Interviewer: The target is a polymerase nucleotidyl transferase domain-containing protein, with this sequence: MDQSKVEKAVREYREGLEKLFGDQLVGVTLYGSFARGEGREDSDIDVLCVLRGPFDYGEAVRRSSELTASLSLAYDVVLSRVFVSEADLKTRNLPFFMNVRREGVPA

The starting nanobody, numbered sequentially along its chain, is: EVQLVESGGGLVQTGGSLRLSCTASGSISSFILMGWYRQVPGTQYELVAGIFSEGAIYYEDSVKGRFTISRDNAKNTLYLQMNSLKPEDTGMYYCAGDPRDSGDPSWGQGTQVTVSS

The two are predicted to dock like this:
């Protein structure tokens, strides 16, 4: 998969999420194989959507589902997203959070 | 302090299946993230599969479509169904979770998965 295609898809996704969540969106971070430079043609694009403060996860998923699906279709990719709070991302000590802090690529 | 105990590892041929279990000494329903980690070269741990407190599920790219994570809150148990196993899946698998009300994660002792060619 072309790296510039991944960058474009993630940038449009961030821009769409900014419209949906406004100031609640802290940012969007690419993680997983593409963040490590190990992505393949059949790899999902793993994206961490970071929200300020508490949020209802089901509502965040519902609010963003059309955007996620339409961009996945438009770019012929699988966008795989997870929502987390900024507080958890900054403070939790599981290796997942530590690895994202170390090697995640801000969009 | 919640204690985690893994079971279900072993030796299996390429293409085979294993089911890992992780039983907790207390409630796991509010864990921020609970999942299975594999140690990669250089002593780093990589999340293979995980369940976030709100039910969102993560899979590492290399296991998507082959592994299924699930949770039984009534039994305080996390499962990993590992299908279509490959030699590169070989490793020590650790159950770990963040119980939110603790400063440090809980870790199991690990269970070895060995996939022969």
């Amino acid at each position: 998969m072309d790296q510039s295609k991944v960058e474009k898809a993630v940038r449009e996704y961030r821009e769409g999420l900014e419209k949906l969540f406004g100031d609640q969106l802290v940012g969007v971070t690419l993680y997983g194989s593409f963040a490590r430079g190990e992505g393949r043609e059949d790899s999902d694009i793993d994206v961490l959507c970071v929200l300020r403060g508490p949020f209802d996860y089901g509502e965040a998923v519902r609010r963003s589902s059309e955007l996620t699906a339409s961009l996945s279709l438009a770019y012929d990719v699988v966008l795989s997203r997870v929502f987390v709070s900024e507080a958890d991302l900054k403070t939790r000590n599981l290796p997942f959070f530590m690895n994202v802090r170390r090697e995640g690529v801000p969009a | 302090e919640v204690q985690l105990v893994e079971s279900g590892g072993g030796l299996v041929q390429t293409g085979g299946s294993l089911r890992l279990s992780c039983t907790a000494s207390g409630s796991i329903s509010s864990f921020i993230l609970m999942g299975w980690y594999r140690q990669v070269p250089g002593t780093q741990y990589e999340l293979v599969a995980g369940i976030f407190s709100e039910g969102a599920i993560y899979y590492e790219d290399s296991v998507k479509g082959r592994f299924t994570i699930s949770r039984d809150n009534a039994k305080n148990t996390l499962y990993l169904q590992m299908n279509s196993l490959k030699p590169e899946d070989t490793g020590m698998y650790y159950c770990a979770g963040d119980p939110r009300d603790s400063g440090d994660p809980s870790w199991g002792q690990g269970t070895q998965v060995t996939v022969s060619s």

Designer: All structures and binding outcomes here come from computation rather than measurement.

Interviewer: How does binding shift, if at all, with R100L in the binder's CDR3?

Designer: It isn't predicted to shift. Leucine gives up the salt bridge to target D88 but keeps the backbone hydrogen bond to target R92. Binder P99 gains a backbone bond to R92, while binder I32 loses contact with D88. The salt bridge seems dispensable, and the starting design remains the incumbent, the best so far.

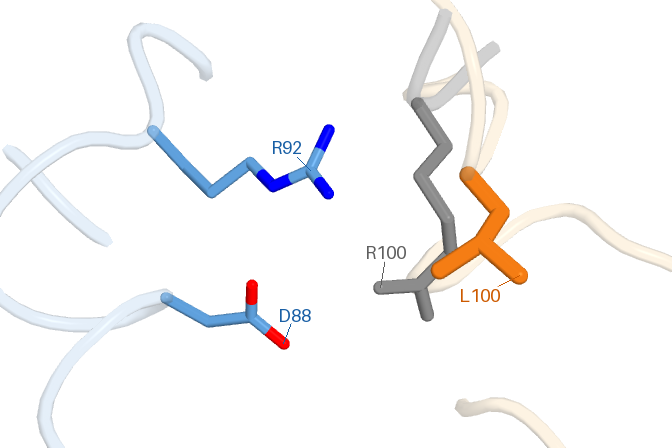
R100L beside target D88 and R92, with the old side chain gray, the new one orange and target residues blue. Each close-up shows one of several predicted models, with close polar atoms joined by dashes; the description keeps to bonds found in a majority of the models.

Interviewer: Is I32D, in CDR1, expected to enhance or reduce affinity?

Designer: It is expected to reduce it sharply, so I32 stays. Isoleucine rests against target D88, R92 and F97, whereas aspartate yields no reliable binding arrangement. Replacing a hydrophobic contact with a negative charge near D88 probably outweighs any attraction to R92.

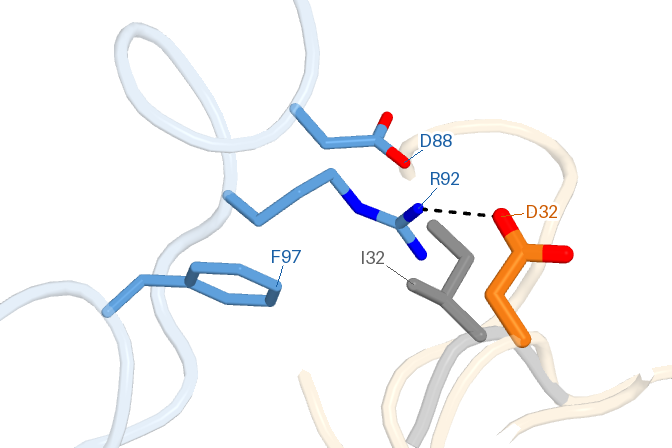
I32D with target D88, R92 and F97.

Interviewer: Were the binder to carry L33Y next door, how would it fare?

Designer: Likely far worse than the incumbent. Leucine nestles against a hydrophobic patch of target L94, F96 and F97. With tyrosine the complex cannot be modelled confidently, perhaps because the larger, rigid ring doesn't fit.

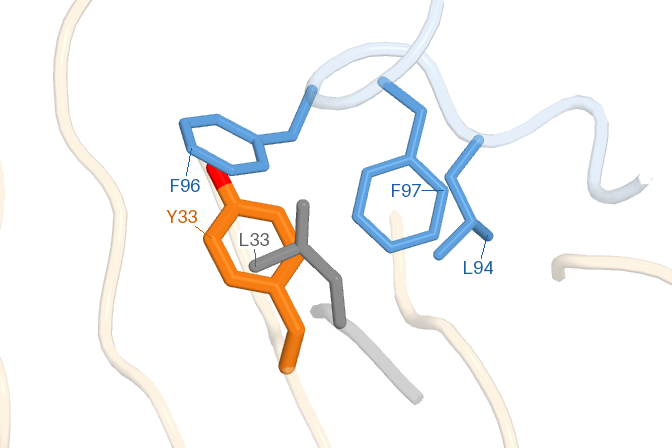
L33Y with target L94, F96 and F97.

Interviewer: Is R100K tolerated without loss of affinity?

Designer: Yes, with predicted affinity about unchanged, so the incumbent stands. Lysine retains the positive charge yet loses the salt bridge to target D88. As with leucine, the backbone bond to target R92 survives and binder P99 adds another.

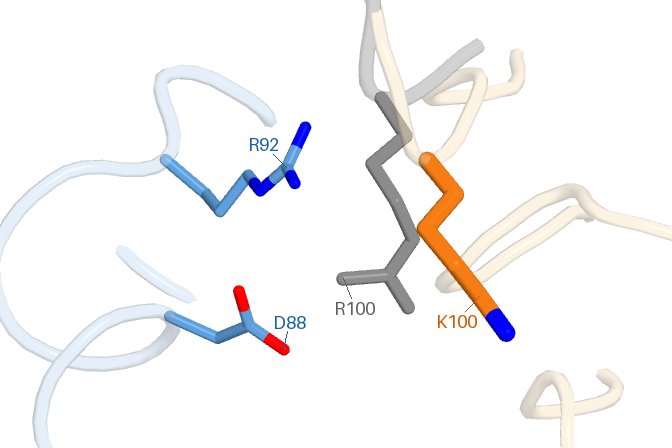
R100K with target D88 and R92.

Interviewer: Should G97Y, in CDR3, go into affinity maturation?

Designer: No, it is predicted to undermine binding. Glycine only grazes target L94, and tyrosine finds no lasting contact. Binder Y37 and W107 gain contacts with target F96 and L94 respectively, and a backbone bond to target R92 passes from binder S102 to D101. The bulk may rearrange the loop without contributing anything itself.

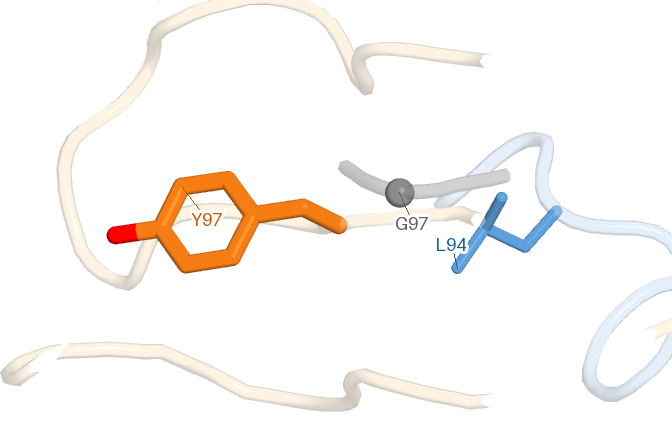
G97Y with target L94.

Interviewer: Which way, if any, does binding move with Y58M in CDR2?

Designer: Upward, in the prediction, making this design the incumbent. Tyrosine lies against target Y31, while methionine instead reaches target V82 and F96. A flexible, nonpolar chain plausibly suits that hydrophobic surface better. Elsewhere, binder P99 gains a backbone bond to target R92, and binder I32 loses contact with target F97.

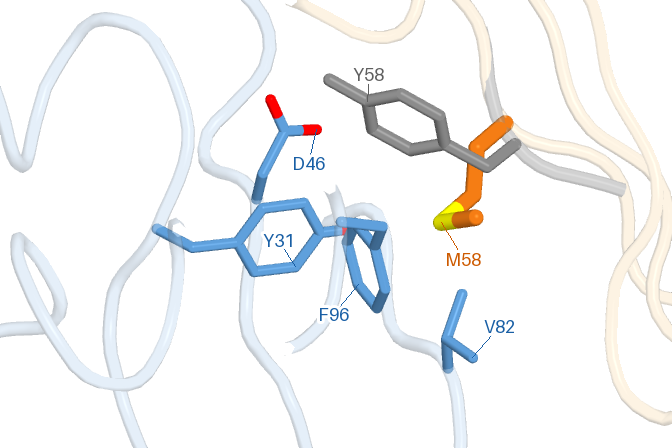
Y58M with target Y31, D46, V82 and F96.

Interviewer: With M58 in place, would L33D strengthen or weaken binding?

Designer: It is expected to weaken it greatly. Leucine's contacts with target L94, F96 and F97 give way to no dependable complex at all. Burying a carboxylate against those side chains would strip it of water with little in return.

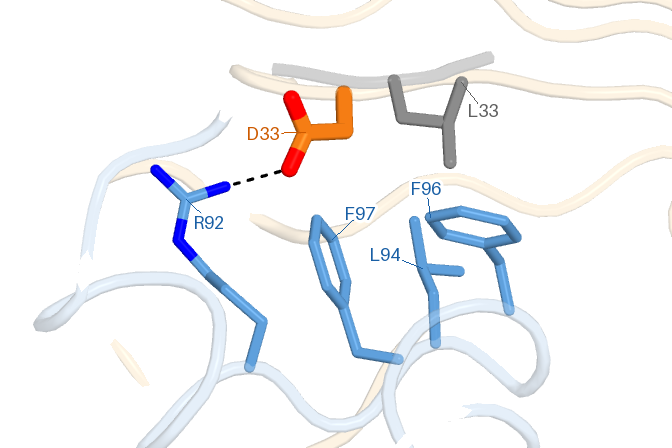
L33D with target R92, L94, F96 and F97.

Interviewer: How would a design with L33S compare with the incumbent?

Designer: Likely worse, though less drastically than with aspartate. Serine merely brushes target L94 and leaves both phenylalanines. CDR2 contacts change too: binder F52 trades target V82 and V84 for F97, binder S53 hydrogen-bonds to target D88, and binder E54 meets target F55. Binder I32 loses target D88. All three substitutions suggest position 33 needs leucine's size and hydrophobicity, so L33 stays.

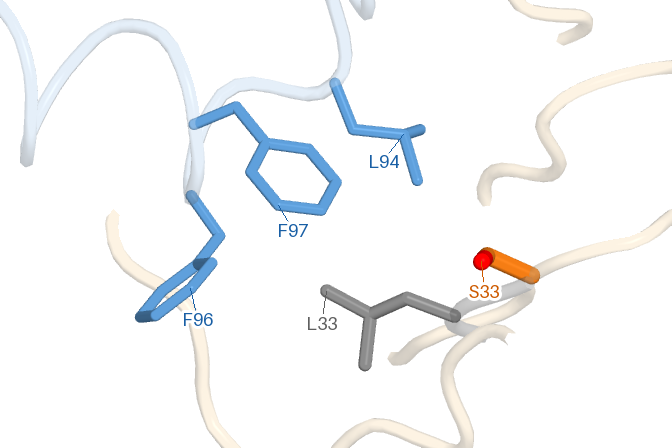
L33S with target L94, F96 and F97.

Interviewer: Can CDR3 take D98T without losing affinity?

Designer: No, the predicted loss is large. Aspartate sits against target R92 and L94 and forms a salt bridge with R92. Neutral threonine cannot supply that pairing, and no convincing complex emerges. This salt bridge appears to matter much more than the one at binder position 100.

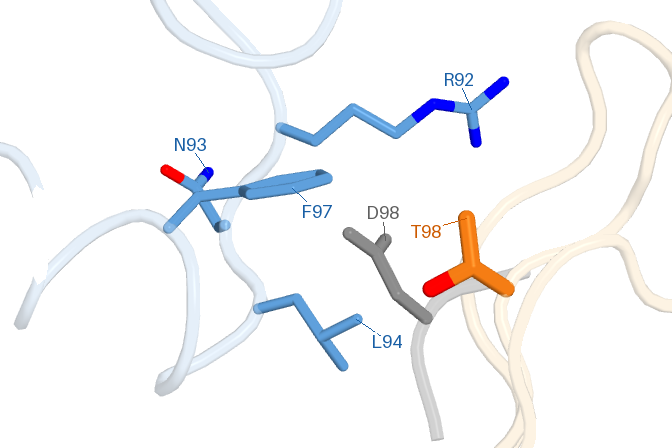
D98T with target R92, N93, L94 and F97.

Interviewer: Does F52E, in CDR2, belong in the maturation round?

Designer: No, it seems to undermine predicted binding severely. Phenylalanine covers target V82 and V84, while glutamate leaves both and touches target Y57. A charged group is probably a poor partner for those valines.

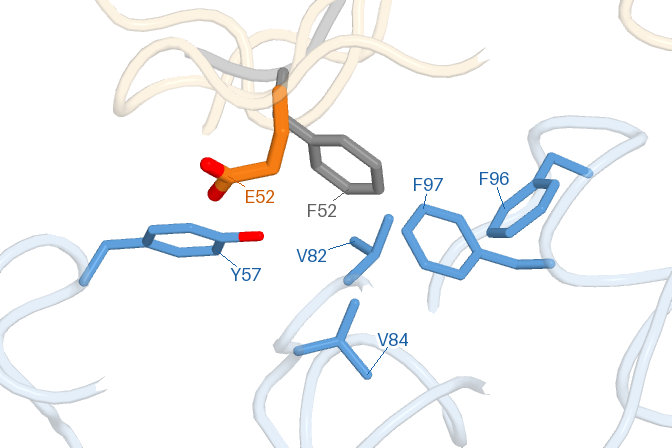
F52E with target Y57, V82, V84, F96 and F97.

Interviewer: And how does binding respond to F52L?

Designer: It is predicted to shift upward, and Y58M/F52L becomes the incumbent. Leucine gives up target V84 but keeps V82 and adds Y57, while binder I32 regains target F97. Glutamate also reaches Y57, so that contact alone is not enough. The benefit more likely comes from a smaller side chain that remains hydrophobic.

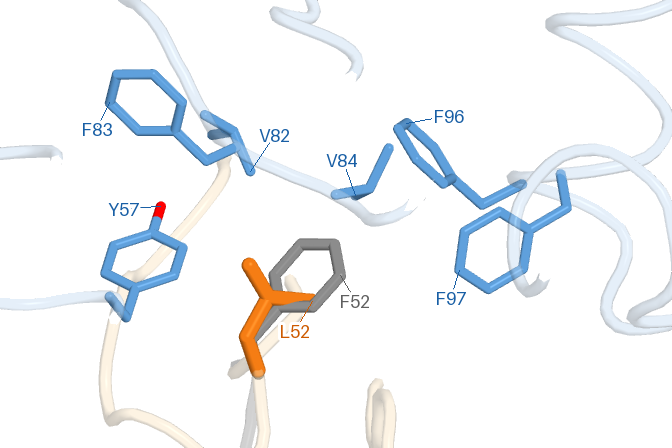
F52L with target Y57, V82, F83, V84, F96 and F97.

Interviewer: On this new background, is D98T enhancing or reducing?

Designer: It is again expected to be strongly reducing. Without aspartate's salt bridge to target R92 and its contact with L94, the binder has no well-defined placement. L52 evidently doesn't compensate, and D98 stays.

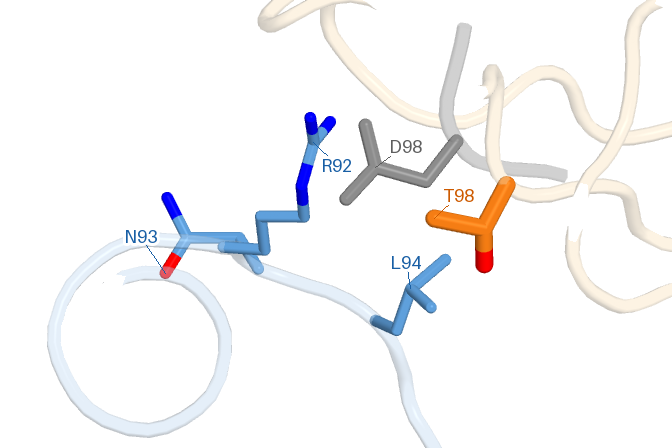
D98T with target R92, N93 and L94.

Interviewer: If the binder carried R100T, how would it do?

Designer: Likely on par with the incumbent, which is retained. In this background arginine already lacks its salt bridge, and threonine makes the same backbone bond to target R92. A main-chain interaction would explain why such different side chains serve equally well.

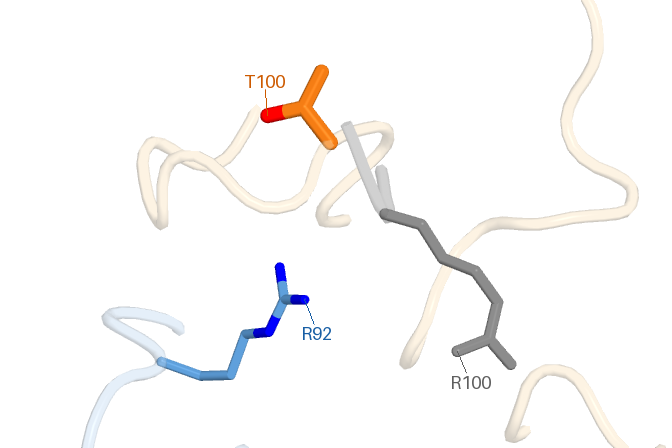
R100T with target R92.

Interviewer: Is the reversion M58Y tolerated?

Designer: No, predicted affinity drops steeply, so M58 stays. Methionine's contacts with target V82 and F96 go, and the tyrosine design has no trustworthy bound structure. Since tyrosine does give a modelled complex alongside binder F52, the two positions may be coupled, with L52 relying on M58.

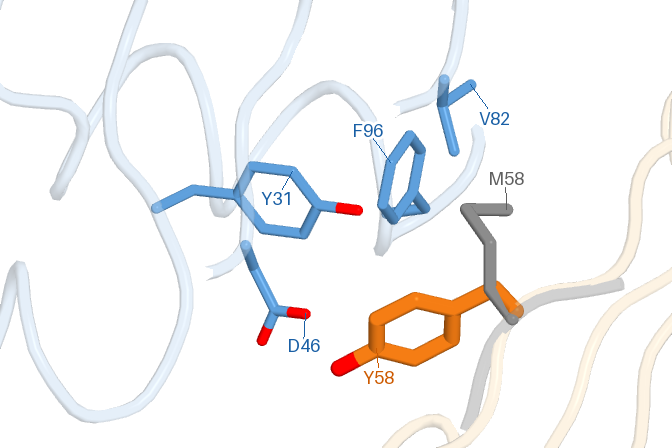
M58Y with target Y31, D46, V82 and F96.

Interviewer: Should P105A, in CDR3, be taken into maturation?

Designer: No, it is predicted to weaken binding. Proline lies against target N93 and L94, and alanine keeps only L94. Binder R100 recovers its salt bridge to target D88, but that isn't enough. Proline's ring probably provides both contact surface and loop rigidity.

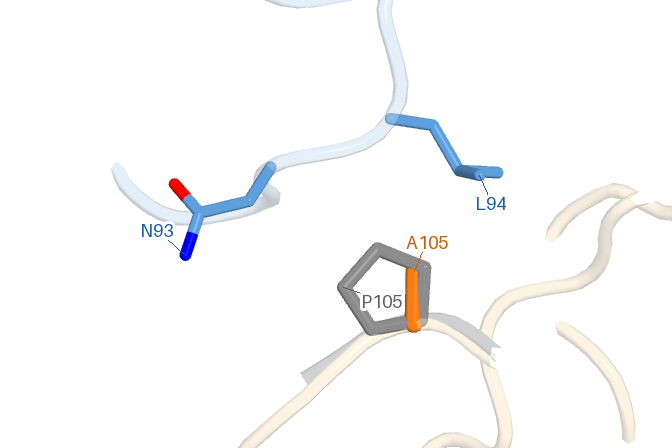
P105A with target N93 and L94.

Interviewer: Does binding shift with G103K, in the same loop?

Designer: No appreciable shift is predicted, so the incumbent is kept. Glycine's backbone bond to target N93 gives way to a glancing contact, and binder I32 loses target F97. The contacts don't explain why those losses cost so little.

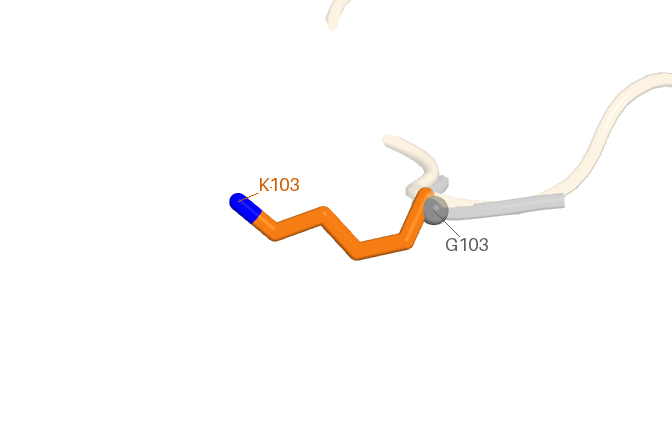
G103K, with no target residue near enough to be drawn.

Interviewer: Which design comes out best overall?

Designer: The one carrying F52L/Y58M, which is predicted to bind far better than the start, although its modelled interface is only moderately confident. Its sequence is: EVQLVESGGGLVQTGGSLRLSCTASGSISSFILMGWYRQVPGTQYELVAGILSEGAIMYEDSVKGRFTISRDNAKNTLYLQMNSLKPEDTGMYYCAGDPRDSGDPSWGQGTQVTVSS

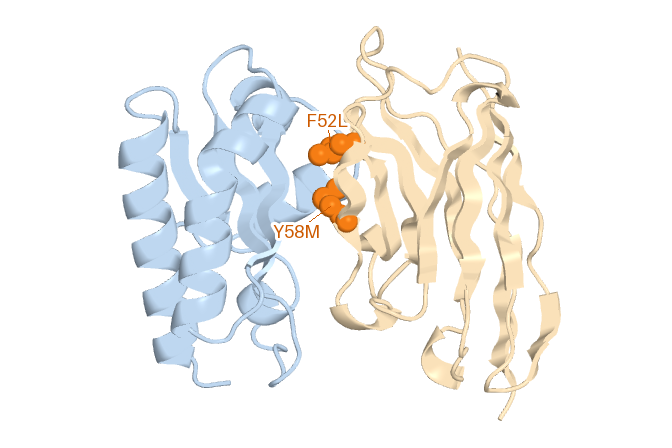
The whole final complex, with the target pale blue, the binder pale orange and the side chains that differ from the start as orange spheres.

Interviewer: So what does this target want from a binder?

Designer: The predictions favor nonpolar side chains of the right size against its hydrophobic surface. Binder I32 and L33 cover the region around target L94, F96 and F97, while binder L52 and M58 together cover target Y57, V82 and F96. In CDR3, they favor aspartate at 98 to pair with target R92, proline at 105 against target N93 and L94, and glycine over tyrosine at 97. Binder position 100 accepts varied side chains, and 103 accepts lysine.

The framework contributes too, though no substitution tests it. Binder Y37, Y45, L47 and W107 line target L94 to F96, and binder E46, E60, D61 and K64 form salt bridges with target R36, R40 and D44.

The predictions argue against negative charge at binder positions 32, 33 and 52, tyrosine at 33 or 58, shrinking L33 to serine, and giving up D98's salt bridge.